Engineer: The target is a phosphatase from Eubacteriales, possibly a single domain of it.

Target sequence: MIIYAKGDITKFDVDAIVNAANGFGYMGGKRCVTELHRGVAESIQFASKGAVEQLARAKCKTQPFFSYAPGDVFVTDAPNLVCRKVIHAVTMRSPGSKAKISNIIKLIPKIIATAEHLNIESVAVPLLGCGTGRLDTKVVQELLADNLISDKVTFYIVVSL

Starting binder: MKKPVIVFTLDPDAETPDLEADARLERELAALSPEDRRRSLAIVAEVRRRFGARATPKLAYRN

Computed backbone of the complex, before any changes:
């Protein structure tokens, strides 16, 4: 089941929320703990009081080049959030890089598989790659709506913050 | 050609439902085909079960 939503993704009482991640796990650092900034990662950084970034950076440091590649997915707990898990969908390797639609296409089946493997029943997904990644919001919205399909998982497509 | 969809807005601070929005939605859903109305009501029910009064569902259309 796919449902469209508007609002602050960090306030959704769902099993997991998807982060628009980079490969290094950076989510805005200390500045975004003290001030709310626009962006999915920055909103999660603010709402979690920095705790999710600490976990994400630790996971990234376990990788061969201390980073995940675009199209990768990794999971952290969600300290200080109402959800249980954060699914980090890597839309770009370095912070601030442009995203590619081909990487969003690769992420979708991995997001589904990750949620199903964790027995997650509800996931909130942002318009991946549309913020600093500069992808067209209408294109990404339709891509997510047509392809985020599961018999087990309800997906909430968060179309605005 | 356009498909009816449900979009909701989450207000984490809301304590009571928006009764005027609900009445408008009920009227709009009554004008849909039986199958579209059934699917839309299933989504509204799920949204209300999870988010309660904090969610205000509305009818919209997508390609």
């Amino acid at each position: 089941m796919i449902i469209y939503a508007k609002g602050d993704i960090t306030k959704f009482d769902v099993d997991a929320i998807v982060n628009a991640a980079n490969g290094f796990g950076y989510m805005g650092g200390k500045r975004c703990v003290t001030e709310l900034h626009r962006g999915v990662a920055e909103s999660i950084q603010f709402a979690s009081k920095g705790a999710v970034e600490q976990l994400a950076r630790a996971k990234c440091k376990t990788q061969p080049f201390f980073s995940y590649a675009p199209g990768d997915v990794f999971v952290t707990d969600a300290p200080n959030l109402v959800c249980r898990k954060v699914i980090h969908a890597v839309t770009m390797r370095s912070p601030g890089s442009k995203a590619k639609i081909s990487n969003i296409i690769k992420l979708i089946p991995k997001i589904i598989a990750t949620a199903e493997h964790l027995n997650i029943e509800s996931v909130a997904v942002p318009l991946l790659g549309c913020g600093t990644g500069r992808l067209d919001t209408k294109v990404v919205q339709e891509l997510l709506a047509d392809n985020l399909i599961s018999d087990k998982v309800t997906f909430y497509i968060v179309v605005s913050l | 050609m356009k498909k009816p969809v449900i979009v909701f807005t989450l207000d984490p601070d809301a304590e009571t439902p928006d009764l005027e929005a609900d009445a408008r939605l009920e009227r709009e859903l009554a004008a849909l085909s039986p199958e579209d109305r059934r699917r839309s009501l299933a989504i509204v029910a799920e949204v209300r079960r999870r988010f309660g009064a904090r969610a205000t569902p509305k009818l919209a259309y997508r390609n």

Analyst: Every structure and outcome here is a computed prediction, not a measurement.

Engineer: The first design has lysine in place of Arg39, a residue of the binder's second helix with no steady target contact. Is it a stronger or a weaker candidate?

Analyst: Stronger, the prediction suggests. Lys39 makes no steady contact either, though the binder's Phe51 now reaches the target's Val14. The contacts don't explain how so mild a substitution helps. Lys39 joins the parent sequence.

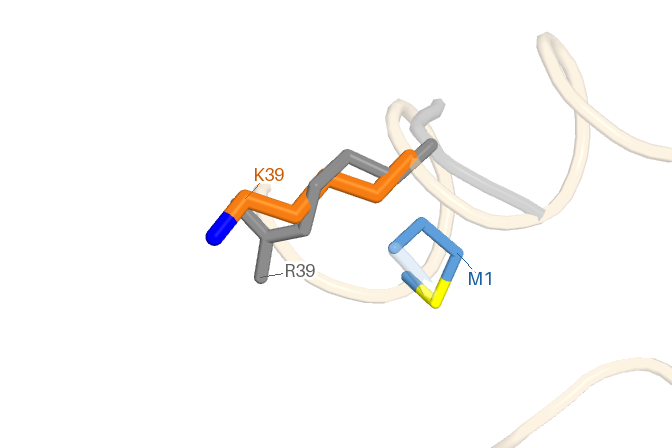
Lysine in place of Arg39 near the target's Met1, with the old side chain gray, the new one orange and target residues blue. Here and below, any dashes link polar atoms that lie close in one sampled model; the text counts only contacts that most of the models share.

Engineer: Next, in the same helix, come glutamate in place of Arg50 and isoleucine in place of Phe51. Arg50 hydrogen-bonds to the target's Ser122 and lies against Tyr156, while Phe51 touches its Phe12, Val14 and Tyr156. Is this bad news for binding?

Analyst: Yes, very bad news in the prediction, which finds no reliable binding arrangement. Reversing a charge near the target's aspartates and removing an aromatic ring could each hurt, but this design can't separate them.

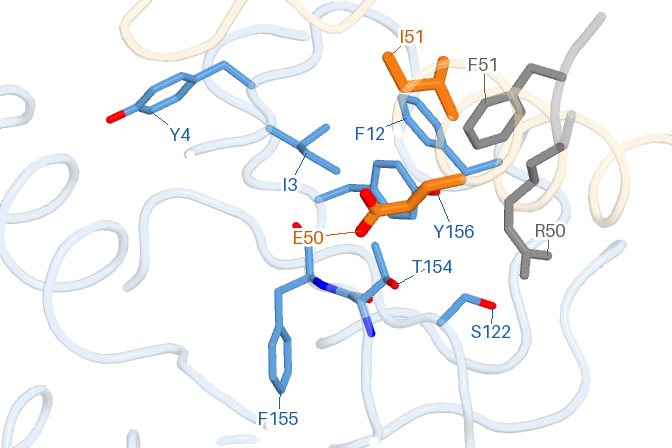
Glutamate in place of Arg50 and isoleucine in place of Phe51, overlaid on the earlier pose near the target's Phe12, Ser122 and Tyr156.

Engineer: Does affinity improve with serine in place of Arg54 and asparagine in place of Arg62? Arg54, in a loop, grazes the target's Asp13. Arg62, on the binder's second strand, rests on the target's Tyr4 and forms a salt bridge with Asp146.

Analyst: No, predicted affinity is steady. Ser54 has no lasting contact, and Asn62 only brushes Tyr4. The salt bridge seems dispensable here, perhaps because water competes for exposed charges. Neither substitution is kept.

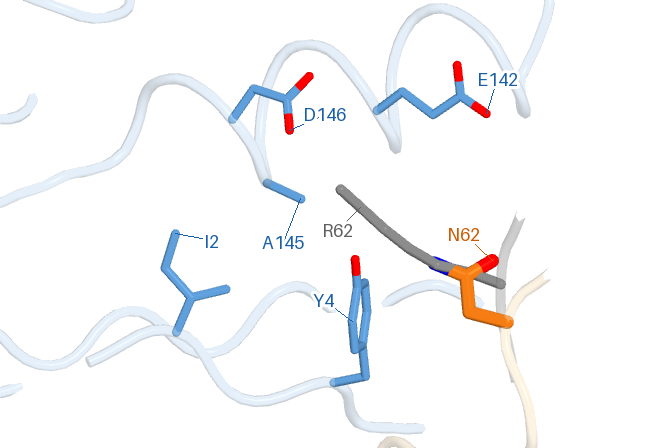
Asparagine in place of Arg62, with the target's Tyr4, Glu142 and Asp146.

Engineer: Leu10, on the binder's first strand, makes a backbone hydrogen bond with the target's Lys6 and sits against Lys11 and Phe12. What's the verdict on phenylalanine in place of Leu10?

Analyst: Neutral, with modelled binding about the same. Phe10 keeps those contacts, while the binder's Phe51 loses touch with the target's Phe12. The site appears to accept a larger hydrophobic group without rewarding it, and Leu10 stays.

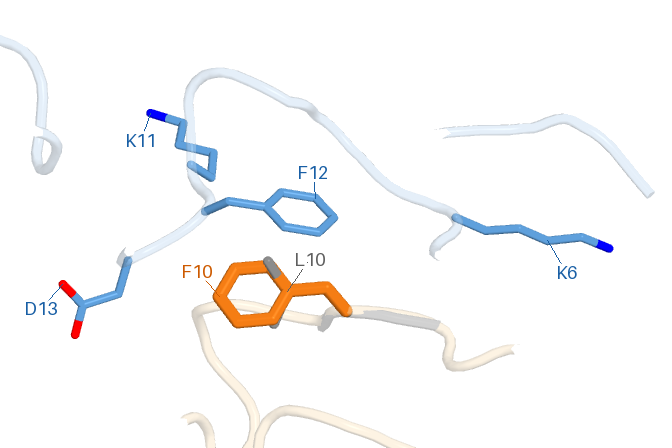
Phenylalanine in place of Leu10, beside the target's Lys6, Lys11 and Phe12.

Engineer: Take methionine in place of Phe51, whose ring meets the target's Phe12, Val14 and Tyr156. Is that a downgrade from the parent sequence?

Analyst: Yes, a large predicted downgrade. Met51 reaches Phe12 and Tyr156 but not Val14, and the binder's Phe8 loses the target's Ala5, Phe12 and Tyr156. The flat, rigid ring probably supports a hydrophobic cluster that a flexible chain holds together less well.

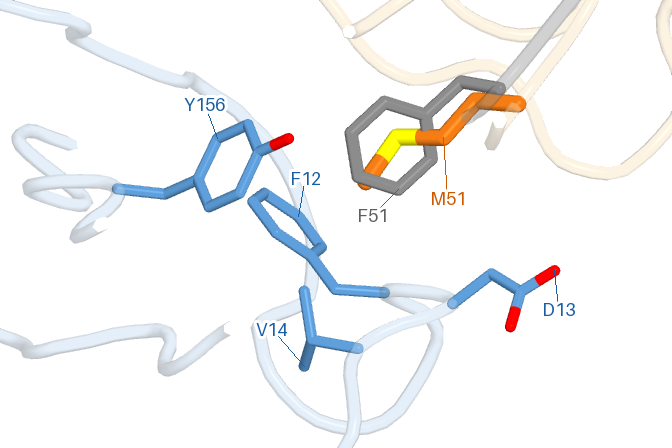
Methionine in place of Phe51, among the target's Phe12, Val14 and Tyr156.

Engineer: Glu46, in the binder's second helix, hydrogen-bonds to the target's Tyr156. With glutamine in place of Glu46, is binding up, down or flat?

Analyst: Down, as computed. Gln46 bonds to the target's Thr154 instead. The charged carboxylate may be the better partner for the tyrosine hydroxyl, so Glu46 remains.

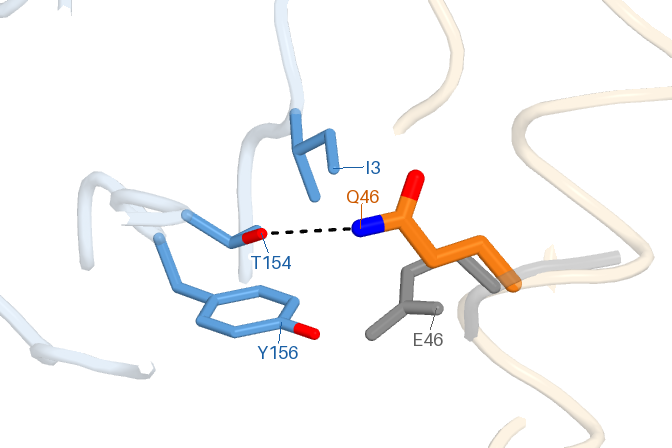
Glutamine in place of Glu46, with the target's Ile3, Thr154 and Tyr156.

Engineer: Would tyrosine in place of Phe51, at that same patch of the target's Phe12, Val14 and Tyr156, make a stronger or a weaker candidate?

Analyst: Far weaker, it seems, as no trustworthy complex is predicted. Tyrosine adds only a hydroxyl, which may be too bulky or too polar for this largely hydrophobic spot.

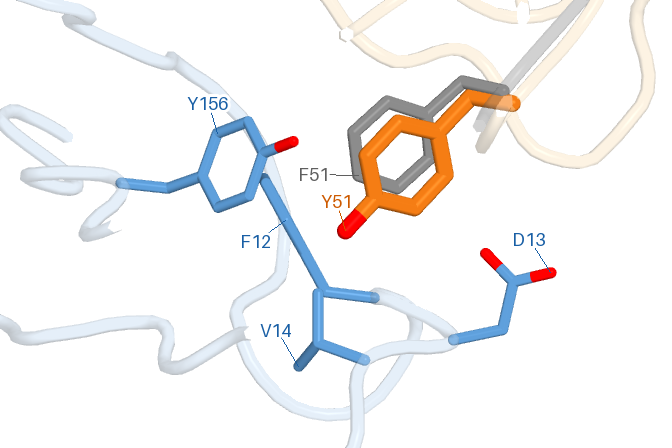
Tyrosine in place of Phe51, overlaid on the earlier pose beside the target's Phe12, Val14 and Tyr156.

Engineer: Phe8, on the binder's first strand, bonds through its backbone to the target's Tyr4 and Lys6 and contacts Ile3, Ala5, Phe12 and Tyr156. Is methionine in place of Phe8 bad news?

Analyst: No, it's good news for predicted binding. Met8 gives up Ile3 but keeps the backbone bonds and the other packing. A slimmer, flexible side chain may settle more comfortably beside the target's aromatic rings. Met8 joins Lys39 in the parent sequence.

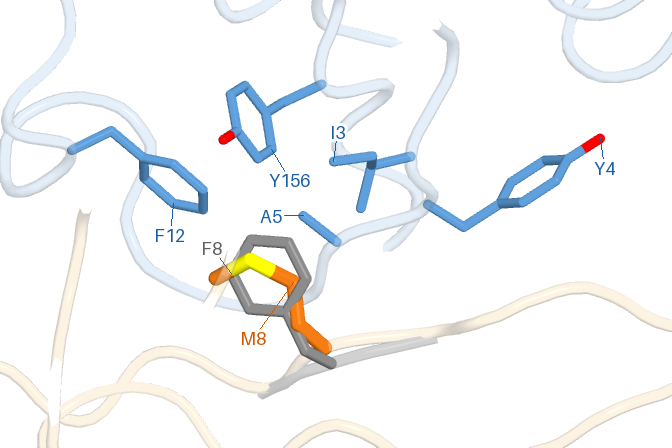
Methionine in place of Phe8, with the target's Ile3, Ala5, Phe12 and Tyr156.

Engineer: In this new parent sequence, Phe51 touches the target's Phe12, Asp13, Val14 and Tyr156. Does methionine in place of Phe51 improve affinity now?

Analyst: No, predicted affinity drops. Met51 again misses Val14, and the binder's Arg50 leaves Tyr156. Arg50 and Arg54 gain salt bridges to the target's Asp15 and Asp13 respectively, but these apparently can't make up for the lost packing.

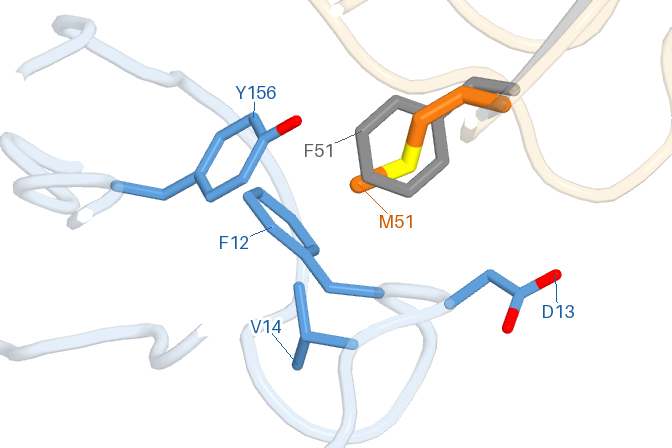
Methionine in place of Phe51, with the target's Phe12, Asp13, Val14 and Tyr156.

Engineer: What's the verdict on arginine in place of Leu10, which bonds to the backbone of the target's Lys6 and nestles against Lys11 and Phe12?

Analyst: Strongly unfavourable, with much weaker binding expected. Arg10 keeps the Lys6 bond and Phe12 contact, and swaps packing on Lys11 for a hydrogen bond to its backbone. Both Arg10 and the binder's Arg54 form salt bridges with the target's Asp13, yet Phe51 loses Phe12. A charge probably disrupts the hydrophobic cover over Phe12, whatever polar bonds it adds.

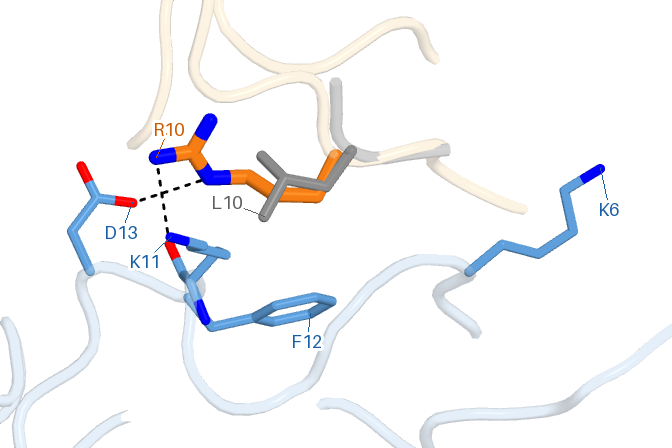
Arginine in place of Leu10, near the target's Lys11, Phe12 and Asp13.

Engineer: The next design has alanine in place of Ile43 and isoleucine in place of Val47, both in the second helix. Ile43 touches the target's Met1 and Ile3, and Val47 touches Ile3. Is it a downgrade?

Analyst: No, a predicted upgrade. Both new residues meet Ile3, though Ala43 doesn't reach Met1. The binder's Arg50 gains packing against the target's Ser122, and Arg62 against Ala145. Shrinking one side chain while enlarging its neighbour may seat the helix better, but neither can take the credit alone. Both enter the parent sequence.

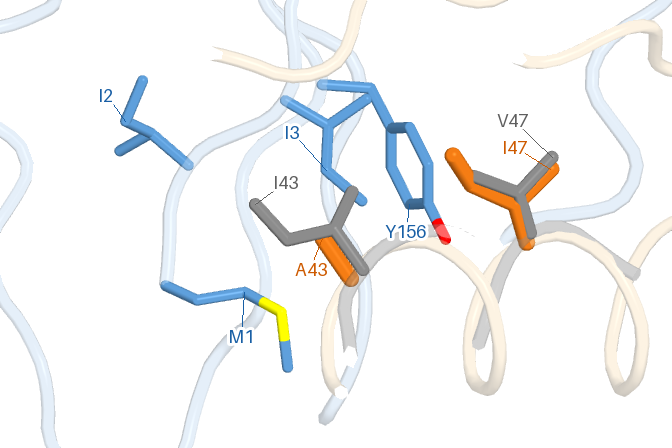
Alanine in place of Ile43 and isoleucine in place of Val47, near the target's Met1 and Ile3.

Engineer: Ile6, on the binder's first strand, makes a backbone hydrogen bond with the target's Tyr4. Up, down or flat with leucine in place of Ile6?

Analyst: Flat, in the prediction. Leu6 keeps that bond, adds another to the target's Ile2 and touches Met1. The binder's Val5 and Arg62 gain Ile2, and Ala43 gains Met1. However, Arg50 loses its packing with Tyr156, and Arg62 with Tyr4 and Ala145. Gains and losses seem to cancel, and Ile6 stays.

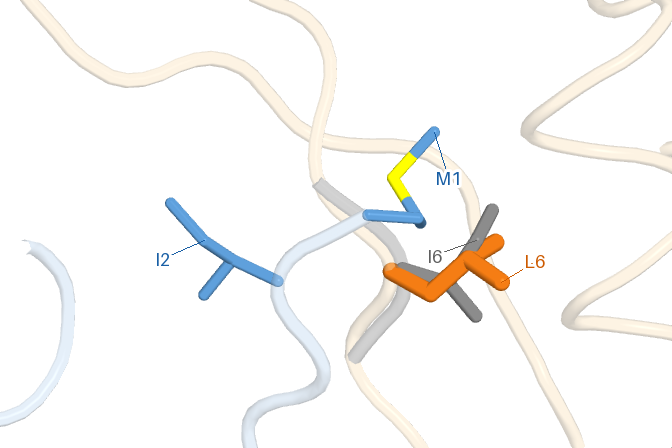
Leucine in place of Ile6, beside the target's Met1 and Ile2.

Engineer: Phe51 now lies against the target's Asp13, Val14 and Tyr156. In this setting, does tyrosine in place of Phe51 give a stronger or a weaker candidate?

Analyst: Much weaker, the prediction indicates. Tyr51 touches Asp13 and Tyr156 but loses Val14. Both it and the binder's Arg50 hydrogen-bond to the backbone of Asp13, and Arg50 stops packing against Ser122 and Tyr156. Satisfying the hydroxyl seems to cost the close nonpolar fit that phenylalanine provides.

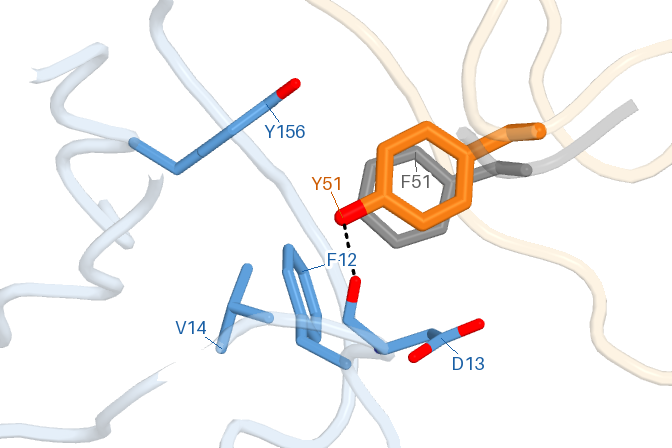
Tyrosine in place of Phe51, with the target's Asp13, Val14 and Tyr156.

Engineer: Consider tyrosine in place of Thr9 with alanine in place of Arg62. Thr9, on the first strand, only skims the target's Lys6. Arg62 hydrogen-bonds to its Tyr4, lies against Tyr4 and Ala145, and pairs with the charges of Glu142 and Asp146. Bad news?

Analyst: Yes, bad news for computed binding. Tyr9 leans on Lys6 and the binder's Glu46 gains the target's Ile3, but Ala62 has no stable contact. Losing the arginine's network could be responsible. Still, the earlier design with Asn62 held level, so Tyr9 may be at fault too. Neither is kept.

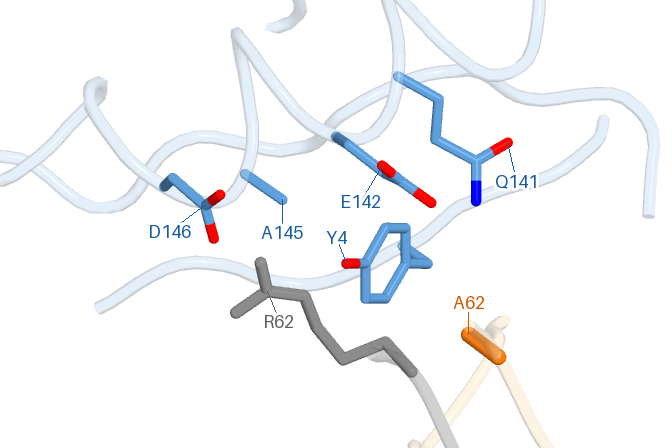
Alanine in place of Arg62, with the target's Tyr4, Glu142, Ala145 and Asp146.

Engineer: Leu10 still bonds to the backbone of the target's Lys6 and covers Lys11 and Phe12. Does arginine in place of Leu10 improve the current parent sequence's affinity?

Analyst: No, predicted affinity falls sharply. The binder shifts position, leaving Arg10 in only glancing contact with the target's Ile2. The binder's Pro12 loses the target's Lys11, and Arg50 loses Tyr156. Since phenylalanine is tolerated and arginine fares badly in both settings, this position probably needs a hydrophobic residue.

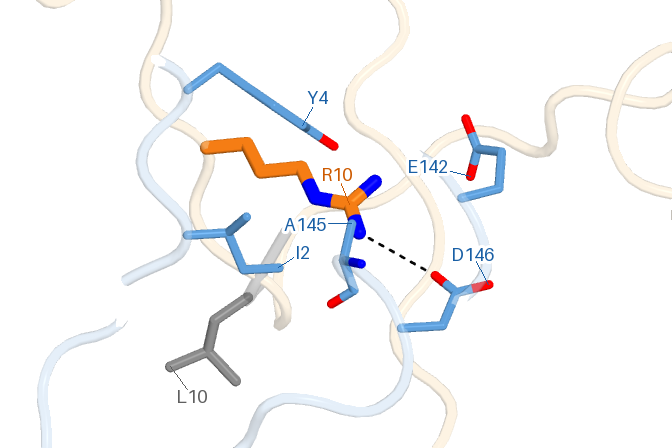
Arginine in place of Leu10, with the old binder overlaid on the new pose near the target's Ile2, Tyr4 and Glu142.

Engineer: What's the verdict on asparagine in place of Arg50, which hydrogen-bonds to the target's Ser122 and rests against Ser122 and Tyr156?

Analyst: Unfavourable, with weaker binding predicted. Asn50 hydrogen-bonds to Tyr156, and the binder's Glu46 picks up the target's Thr154, but the Ser122 contacts go. Asparagine is probably too short to lie along the tyrosine and reach the serine. Arg50 stays.

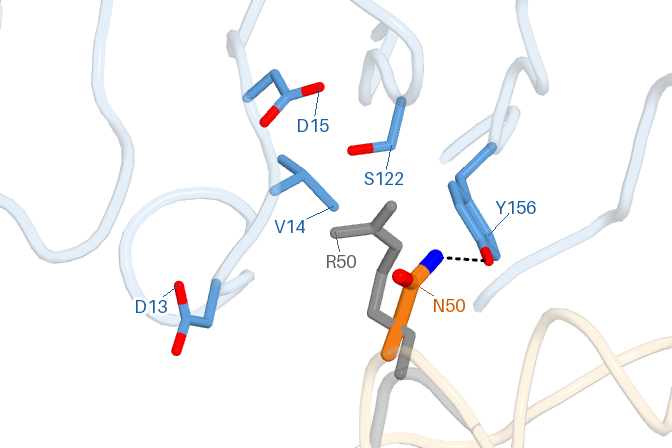
Asparagine in place of Arg50, near the target's Asp15, Ser122 and Tyr156.

Engineer: Which design comes out best overall?

Analyst: The one carrying Met8, Lys39, Ala43 and Ile47. It is predicted to bind far better than the starting binder, with a confidently modelled interface.

Its sequence: MKKPVIVMTLDPDAETPDLEADARLERELAALSPEDRRKSLAAVAEIRRRFGARATPKLAYRN

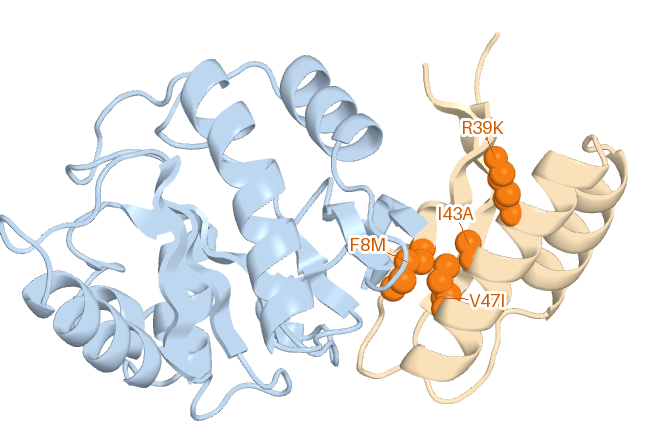
The whole final complex, with the target pale blue, the binder pale orange and the side chains that differ from the start as orange spheres.

Engineer: So what does this target want from a binder?

Analyst: The predictions favor a strand paired with the target's first strand, with binder residues 6, 8 and 10 making backbone bonds to its Tyr4 and Lys6. Position 8 does better with methionine than phenylalanine against the target's Ala5 and Tyr156. Position 10 suits leucine or phenylalanine over Lys11 and Phe12, and position 6 accepts isoleucine or leucine.

On the binder's helix, they favor a small residue at 43 together with isoleucine at 47, both over the target's Ile3. They also prefer glutamate to glutamine at 46, arginine's reach at 50 for Ser122 and Tyr156, and phenylalanine at 51 against Val14 and Tyr156. Lysine at 39 helps for unclear reasons. Arg62 complements the target's acidic Glu142 and Asp146, though the evidence that it is needed is mixed.

The predictions argue against arginine at 10, methionine or tyrosine at 51, and shortening the side chain at 50. Around the target's Phe12, Val14 and Tyr156, avoid trading hydrophobic packing for extra salt bridges or hydrogen bonds.